The target was a DUF1573 domain-containing protein from Lewinella sp. 4G2.

Target sequence: MLFALLLTVISWSQQADLPVQWVGNKDVVLGTIPRGEDHTITYQFRNLTDGPLLIENVRTSCGCTSSDWEERPVAPDSFGSINVTYDSTKRGYFRKNVKVFFVGHRGGHRLSLSGFVE

Starting nanobody (VHH), numbered sequentially along the chain: QVQLQESGGGLVQAGGSLRLSCAASGSVFSIYSMGWYRQAPGKQRELVAHSFTDGTEAYADSVKGRFTISRDNAKNTVYLQMNSLKPEDTAVYYCNALQRLSSDEGKAYWGQGTQVTVSS

Predicted starting complex, target first:
Amino acid sequence: MLFALLLTVISWSQQADLPVQWVGNKDVVLGTIPRGEDHTITYQFRNLTDGPLLIENVRTSCGCTSSDWEERPVAPDSFGSINVTYDSTKRGYFRKNVKVFFVGHRGGHRLSLSGFVE
Amino acid sequence: QVQLQESGGGLVQAGGSLRLSCAASGSVFSIYSMGWYRQAPGKQRELVAHSFTDGTEAYADSVKGRFTISRDNAKNTVYLQMNSLKPEDTAVYYCNALQRLSSDEGKAYWGQGTQVTVSS
């Protein structure tokens, strides 16, 4: 009974909300791309929190993928950007994951890019 | 790879002041962005103040004008001067060191926290 009431209050006050809203697709498909050209994708997010939001880290799945982002905090309701660059040196299908972490928030946010290098 | 130790927390009356310290060991201090976060019971951890590697600073709106972050690279220490304390500032305060590296090596490091309690 007490736990049920606490769960009800927690459900109404519990913010299961993510700290960001991603703009557009988190899973970007590049299609067919030529070998040996770098390809840069920009992922954008809106800060949904009521305070400044700082990117903790952006992890990529291999050295063939690199990332760049602004070190400064993103203000509430403002947009942040993460640039991800893939070096297309290996022929064939690829799918690379990128994981974004925000300081003080649990869990990572998965992004991806995929395509075929001819 | 860096260890952080906070100190300076305690009980203080509203309107009072405290100075928190965070000593860093293990790595070159100057390559870290250093910050203070706080977490009150039942709330999410929130940024209080941050000192970036280029010397610029950021503050939560709720503490602007009252709190000042500073760092002493020679002592590998970051400070938070907290003035005009309010009961709403009651929280565990955490030191954070943030190093931006290539993909898999970027890390945030946290201290154990120090309790600040502001009585009305």

All structures and binding effects here were predicted by evaluating computer-generated interfaces, and none was measured.

The first step made two changes in the binder's CDR2, F52Y and D54N, which together were predicted to be damaging. One added a hydroxyl to an aromatic ring and the other removed a negative charge. Neither the starting design nor the variant could be placed reliably on the target, so there were no contacts to explain the result. The starting design remained the parent sequence.

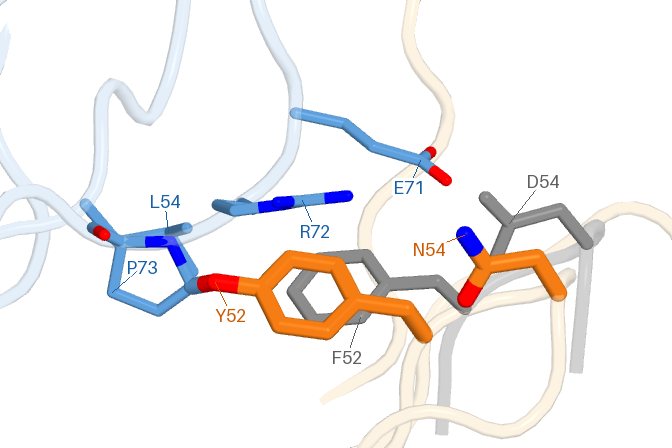
F52Y and D54N near target L54, E71, R72 and P73, with old side chains in gray, new ones in orange and target residues in blue. Here and below, any dashes link polar atoms that lie close in one sampled model; the text counts only contacts that most of the models share.

With S33K in CDR1 and S103F in CDR3, the modelled interaction got weaker. Two small polar side chains gave way to a long cation and a bulky ring. The binder's placement stayed uncertain, leaving the cause unknown, and both serines were retained.

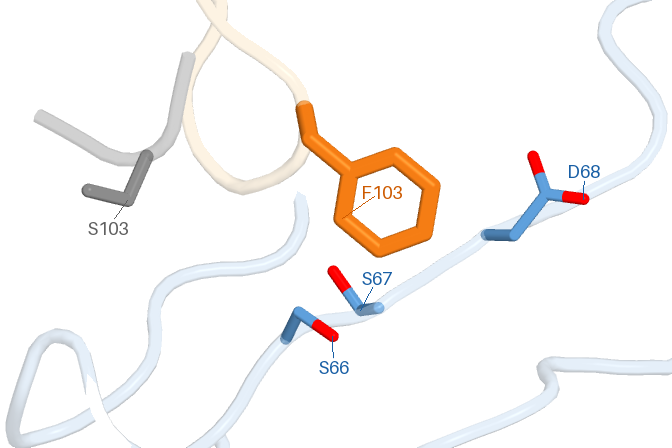
S103F near target S66, S67 and D68, with the old binder superimposed on the new pose.

Next came D54E in CDR2 and A108R in CDR3, a pair predicted to be damaging. It lengthened an acidic side chain and replaced a methyl with a large, positively charged group. Again no trustworthy binding mode emerged to interpret, and the parent sequence stood.

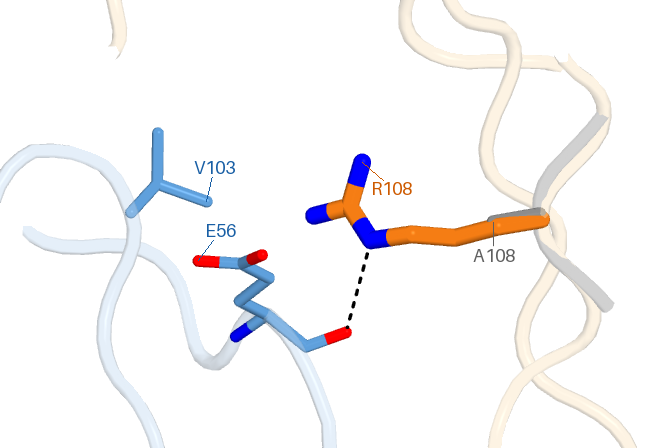
A108R near target E56 and V103, with the old binder superimposed on the new pose.

A108S, alone in CDR3, was predicted to be advantageous. Where the alanine design had lacked a defined position, the serine now lay against target E56, a strand residue, and hydrogen-bonded to it through both backbone and side chain. A hydroxyl is a good donor for a carboxylate and takes up little room, so it plausibly helped anchor the loop. This variant became the parent sequence.

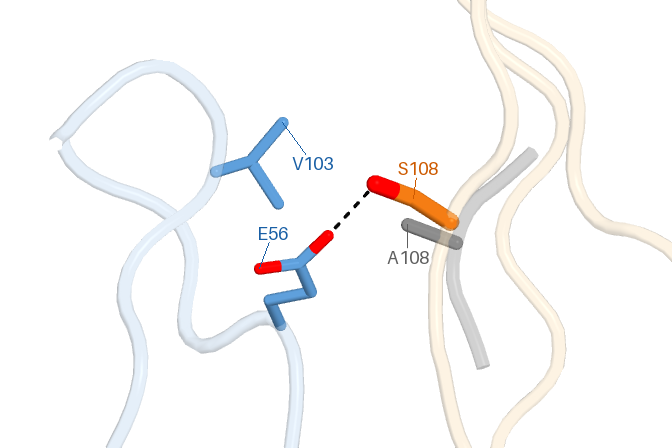
A108S beside target E56 and V103.

The modelled interaction weakened when CDR3 received R100T. The arginine had formed a salt bridge with target D68 and rested against target W69, whereas threonine only grazed target E71. A short, neutral side chain probably could supply neither the reach nor the charge suited to this acidic, aromatic patch. R100 stayed.

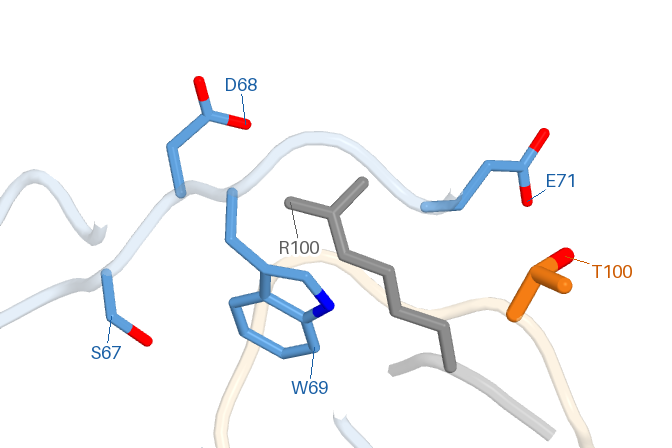
R100T with target S67, D68, W69 and E71.

N96M and L98V, both in CDR3, were predicted to be severely damaging. In the parent sequence, N96 had only brushed target V103, but L98 had nestled against target L54 and E56. The variant had no dependable pose. Shortening the leucine may have removed useful packing, although this step could not separate that from the effect of methionine. Both changes were dropped.

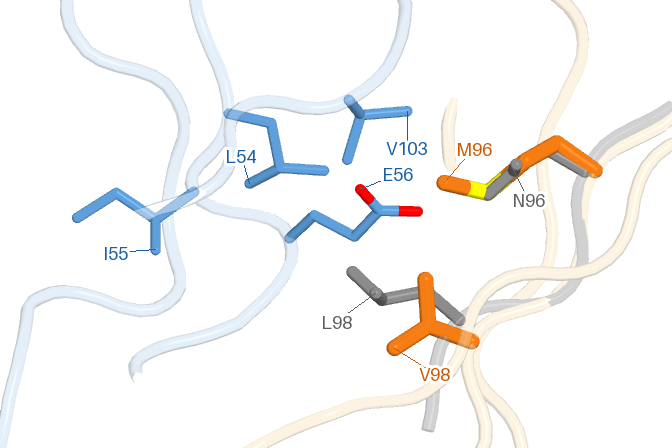
L98V and N96M near target L54, I55, E56 and V103, with the variant superimposed on the earlier design's pose.

Further along CDR3, L101M was predicted to be tolerated, with about the same outcome as the parent sequence. Leucine had made only a glancing contact with target W69, and methionine made no consistent contact at all. Exchanging one hydrophobic residue for another at the fringe of the interface apparently mattered little, and the change was not adopted.

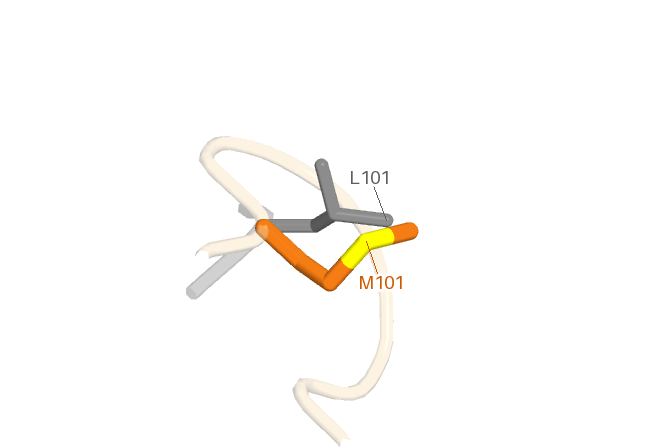
L101M, with no target residue near enough to be shown.

L98I, in the same loop, made the modelled interaction much weaker. Leucine's contacts with target L54 and E56 gave way to an uncertain placement of the whole binder. Because the two residues are isomers, shape was the likely cause. Isoleucine, like the valine tried earlier, branches at the beta carbon, which can crowd neighbors and alter backbone preferences. L98 was kept.

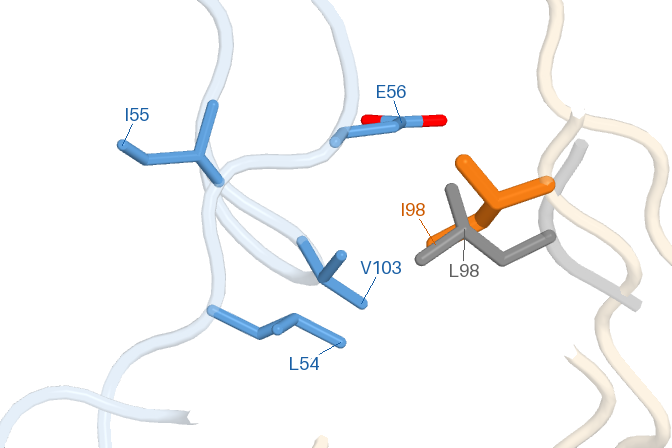
L98I with target L54, I55, E56 and V103.

The CDR3 change R100L was predicted to be damaging. Arginine had paired with target D68 and leaned on target W69, but with leucine the model no longer settled on a binding mode. Leucine could in principle lie against a tryptophan, yet it offers nothing to a carboxylate, which suggested that hydrophobicity alone was insufficient here. The parent sequence was unchanged.

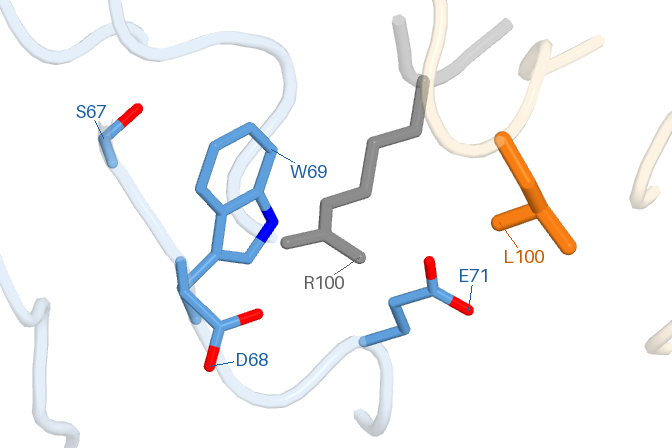
R100L with target S67, D68, W69 and E71.

Combining N96R with S108L in CDR3 weakened the modelled interaction greatly. The faint contact of N96 with target V103 and the hydrogen bonds from S108 to target E56 were replaced by no credible pose. A leucine side chain cannot donate a hydrogen bond, and arginine may have been ill suited beside a hydrophobic valine. Either could have been responsible, and neither was kept.

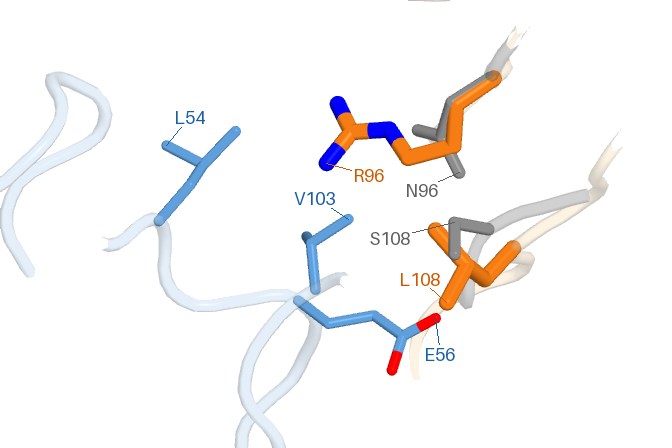
S108L and N96R near target L54, E56 and V103, with the variant superimposed on the earlier design's pose.

E57G in CDR2 and S108N in CDR3 were together predicted to be highly damaging. Binder E57 had been in marginal contact with target R72, and S108 had been bonded to target E56. The variant could not be positioned with confidence. Asparagine can donate hydrogen bonds, though with a different geometry from serine, and glycine may have loosened CDR2. The cause stayed unresolved and the pair was discarded.

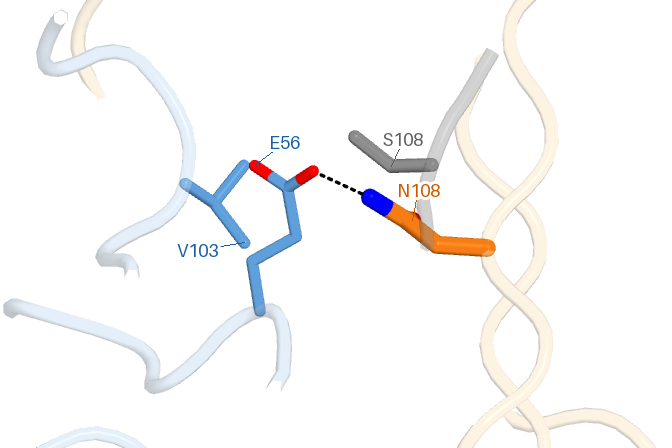
S108N beside target E56 and V103.

The modelled interaction got stronger with T56L in CDR2 and D104G in CDR3. Threonine's hydrogen bond to target R72 became a packing contact from leucine, chemistry that suits the long aliphatic stem of an arginine. Binder D104 had lain against target R59 and bonded to the backbone of target T60, while the glycine used its own backbone to bond to target N57. Elsewhere, binder F52 gained contact with target L54, and R100 lost its salt bridge to target D68. Added packing and a more flexible CDR3 may both have helped, and the two changes entered the parent sequence together.

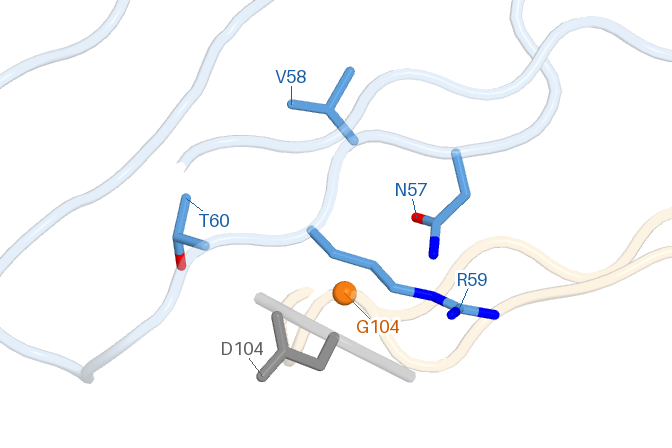
D104G with target N57, V58, R59 and T60.

Two further CDR3 changes, R100Y and G104Q, were predicted to be damaging. By now R100 lay along target E71 and bonded to the backbones of target I55 and E71. Tyrosine kept the I55 bond and touched W69 and E71, but lacked the E71 backbone bond. At binder position 104, glycine's bond to target N57 was exchanged for glutamine's packing and backbone bond with target S67.

New hydrogen bonds also joined binder Q44 to target H105 and binder G106 to target E56. However, binder L47 and A58 left target P73, and L98 left target E56. The lost packing may have outweighed the polar gains, and the variant was set aside.

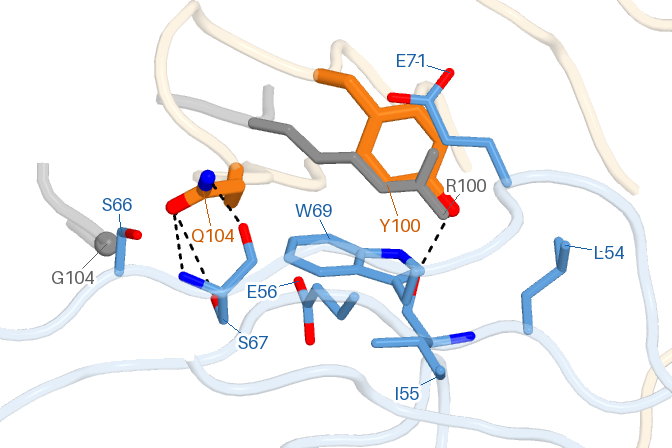
R100Y and G104Q with target I55, E56, S67, W69 and E71.

F52R in CDR2 gave a weaker modelled interaction. The phenylalanine ring had sat against target L54, R72 and P73. Arginine instead formed a salt bridge with target E70 and lay beside E71, while binder H50 picked up contact with target P73. The ion pair apparently did not repay the loss of a ring covering a largely nonpolar patch, so F52 remained.

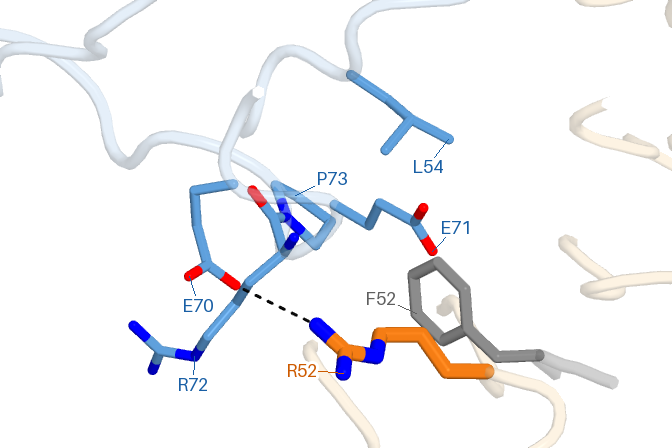
F52R with target L54, E70, E71, R72 and P73.

In CDR1, V28T and F29S were predicted to be strongly advantageous. Neither position contacted the target consistently, before or after, so direct contacts did not explain the gain. The interface did shift: binder Y32 met target E71, L47 moved from target P73 to L54, F52 left target R72, and L98 left target E56. Making two hydrophobic residues polar may have changed how CDR1 lay and thus how the binder was seated. Both changes were carried into the parent sequence.

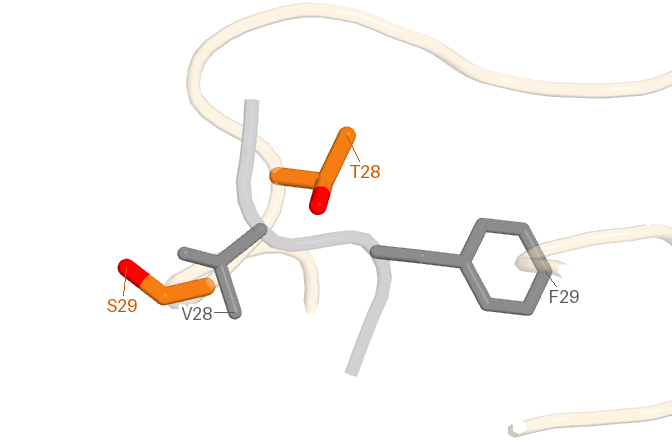
V28T and F29S, with the old binder superimposed on the new pose and no target residue close enough to draw.

The modelled interaction became far weaker with R100Q and G106S in CDR3. In this parent sequence, R100 rested on target W69 and formed a salt bridge with target E71, whereas glutamine scarcely reached E71. Serine preserved the backbone bond from binder position 106 to target N57, adding a bond to the backbone of target E56 and contact with W69. Binder E105 also met target N57. Loss of the charged arginine was a plausible cause, though it was not isolated, and the pair was rejected.

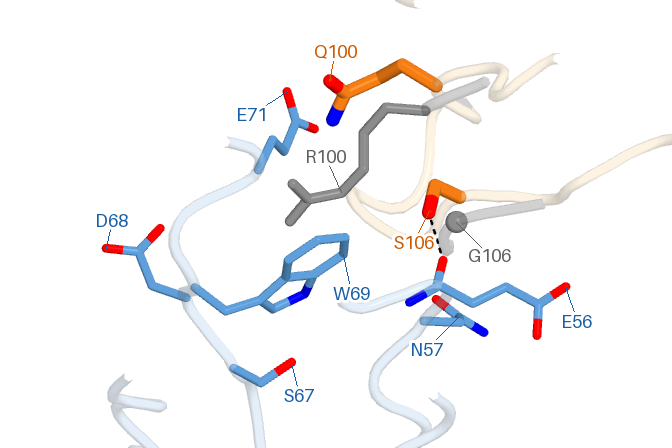
G106S and R100Q with target E56, N57, W69 and E71.

At the same positions, R100E and G106K were predicted to be very damaging. The glutamate put a negative charge next to target E71, turning an attraction into a likely repulsion. Lysine kept the backbone bond to target N57 and took over arginine's partners, lying against W69 and forming a salt bridge with E71. Supplying the positive charge from another position thus did not rescue this variant, and R100 and G106 stayed in the binder.

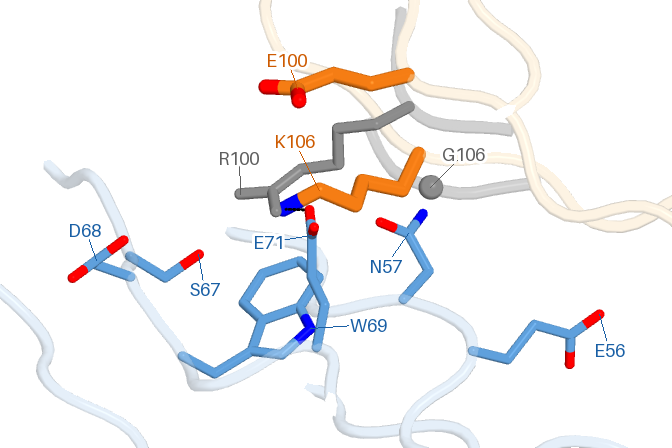
G106K and R100E with target E56, N57, W69 and E71.

F52L in CDR2, with G104H in CDR3, left the modelled interaction much weaker. Phenylalanine had covered target L54 and P73, while leucine touched R72 and P73 but missed L54. Binder G104 had only skimmed target W69, whereas histidine reached target G63 and S66 and bonded to the backbone of T65.

Binder S103 gained a backbone bond with target S67, L98 met target L54, and E46 moved away from the like-charged target D50. Yet framework residues L47 and W110 lost their contacts with target L54 and G104, respectively. A smaller side chain in CDR2 and a redirected CDR3 may each have disturbed the fit, and neither change was retained.

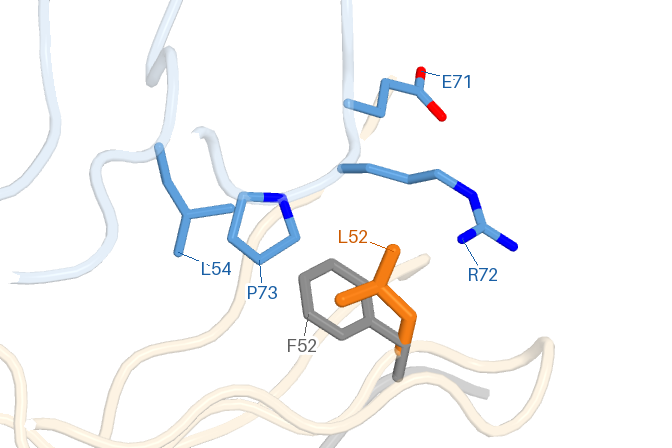
F52L with target L54, E71, R72 and P73.

L56T in CDR2 and S108Q in CDR3 were predicted to be damaging. Leucine had spanned target R72 and P73, but the restored threonine made only slight contact with R72. Glutamine preserved serine's hydrogen bond and packing with target E56. Binder F52 regained target R72, and R100 regained its salt bridge with target D68. Reduced packing at binder position 56 was the most visible loss, although a cost from the larger glutamine could not be excluded. The parent sequence was kept.

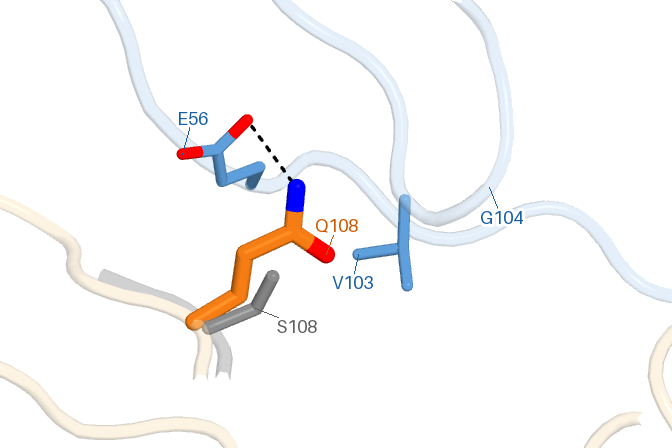
S108Q with target E56, V103 and G104.

The best design overall therefore carried V28T, F29S, T56L, D104G and A108S. It had a confidently modelled interface and was predicted to bind far better than the starting nanobody.

Final sequence: QVQLQESGGGLVQAGGSLRLSCAASGSTSSIYSMGWYRQAPGKQRELVAHSFTDGLEAYADSVKGRFTISRDNAKNTVYLQMNSLKPEDTAVYYCNALQRLSSGEGKSYWGQGTQVTVSS

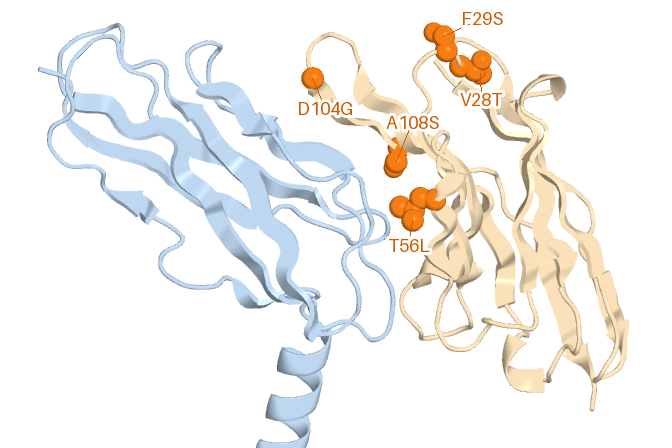
The final complex, with the target in pale blue, the binder in pale orange and the side chains that differ from the start as orange spheres.

For this target, the predictions favored nonpolar cover over its loop residues P52, L54, R72 and P73. The binder supplied this through L47, H50, F52, L56 and A58, with an aromatic ring preferred at position 52 and leucine in the favored combination at 56. Binder Y37, L98 and W110 gathered around target V103, with W110 also touching target G104. Position 98 favored leucine over beta-branched side chains.

On the polar side, the predictions favored a long cation at binder position 100, where arginine met target W69 and E71, with binder Y32 also against E71. They favored a small hydrogen-bond donor at binder position 108 facing target E56, and a backbone bond from binder G106 to target N57. Glycine at binder position 104 and small polar residues at 28 and 29 belonged to the best design, though each arrived as part of a pair.

The changes to avoid, by these predictions, were neutral or acidic replacements for R100, beta branching at binder position 98, and trading the ring of F52 for a charge. Larger residues at binder positions 104, 106 and 108 also fared poorly, but were only tried alongside other changes. Throughout, extra hydrogen bonds and salt bridges were not favored when the established packing was lost with them.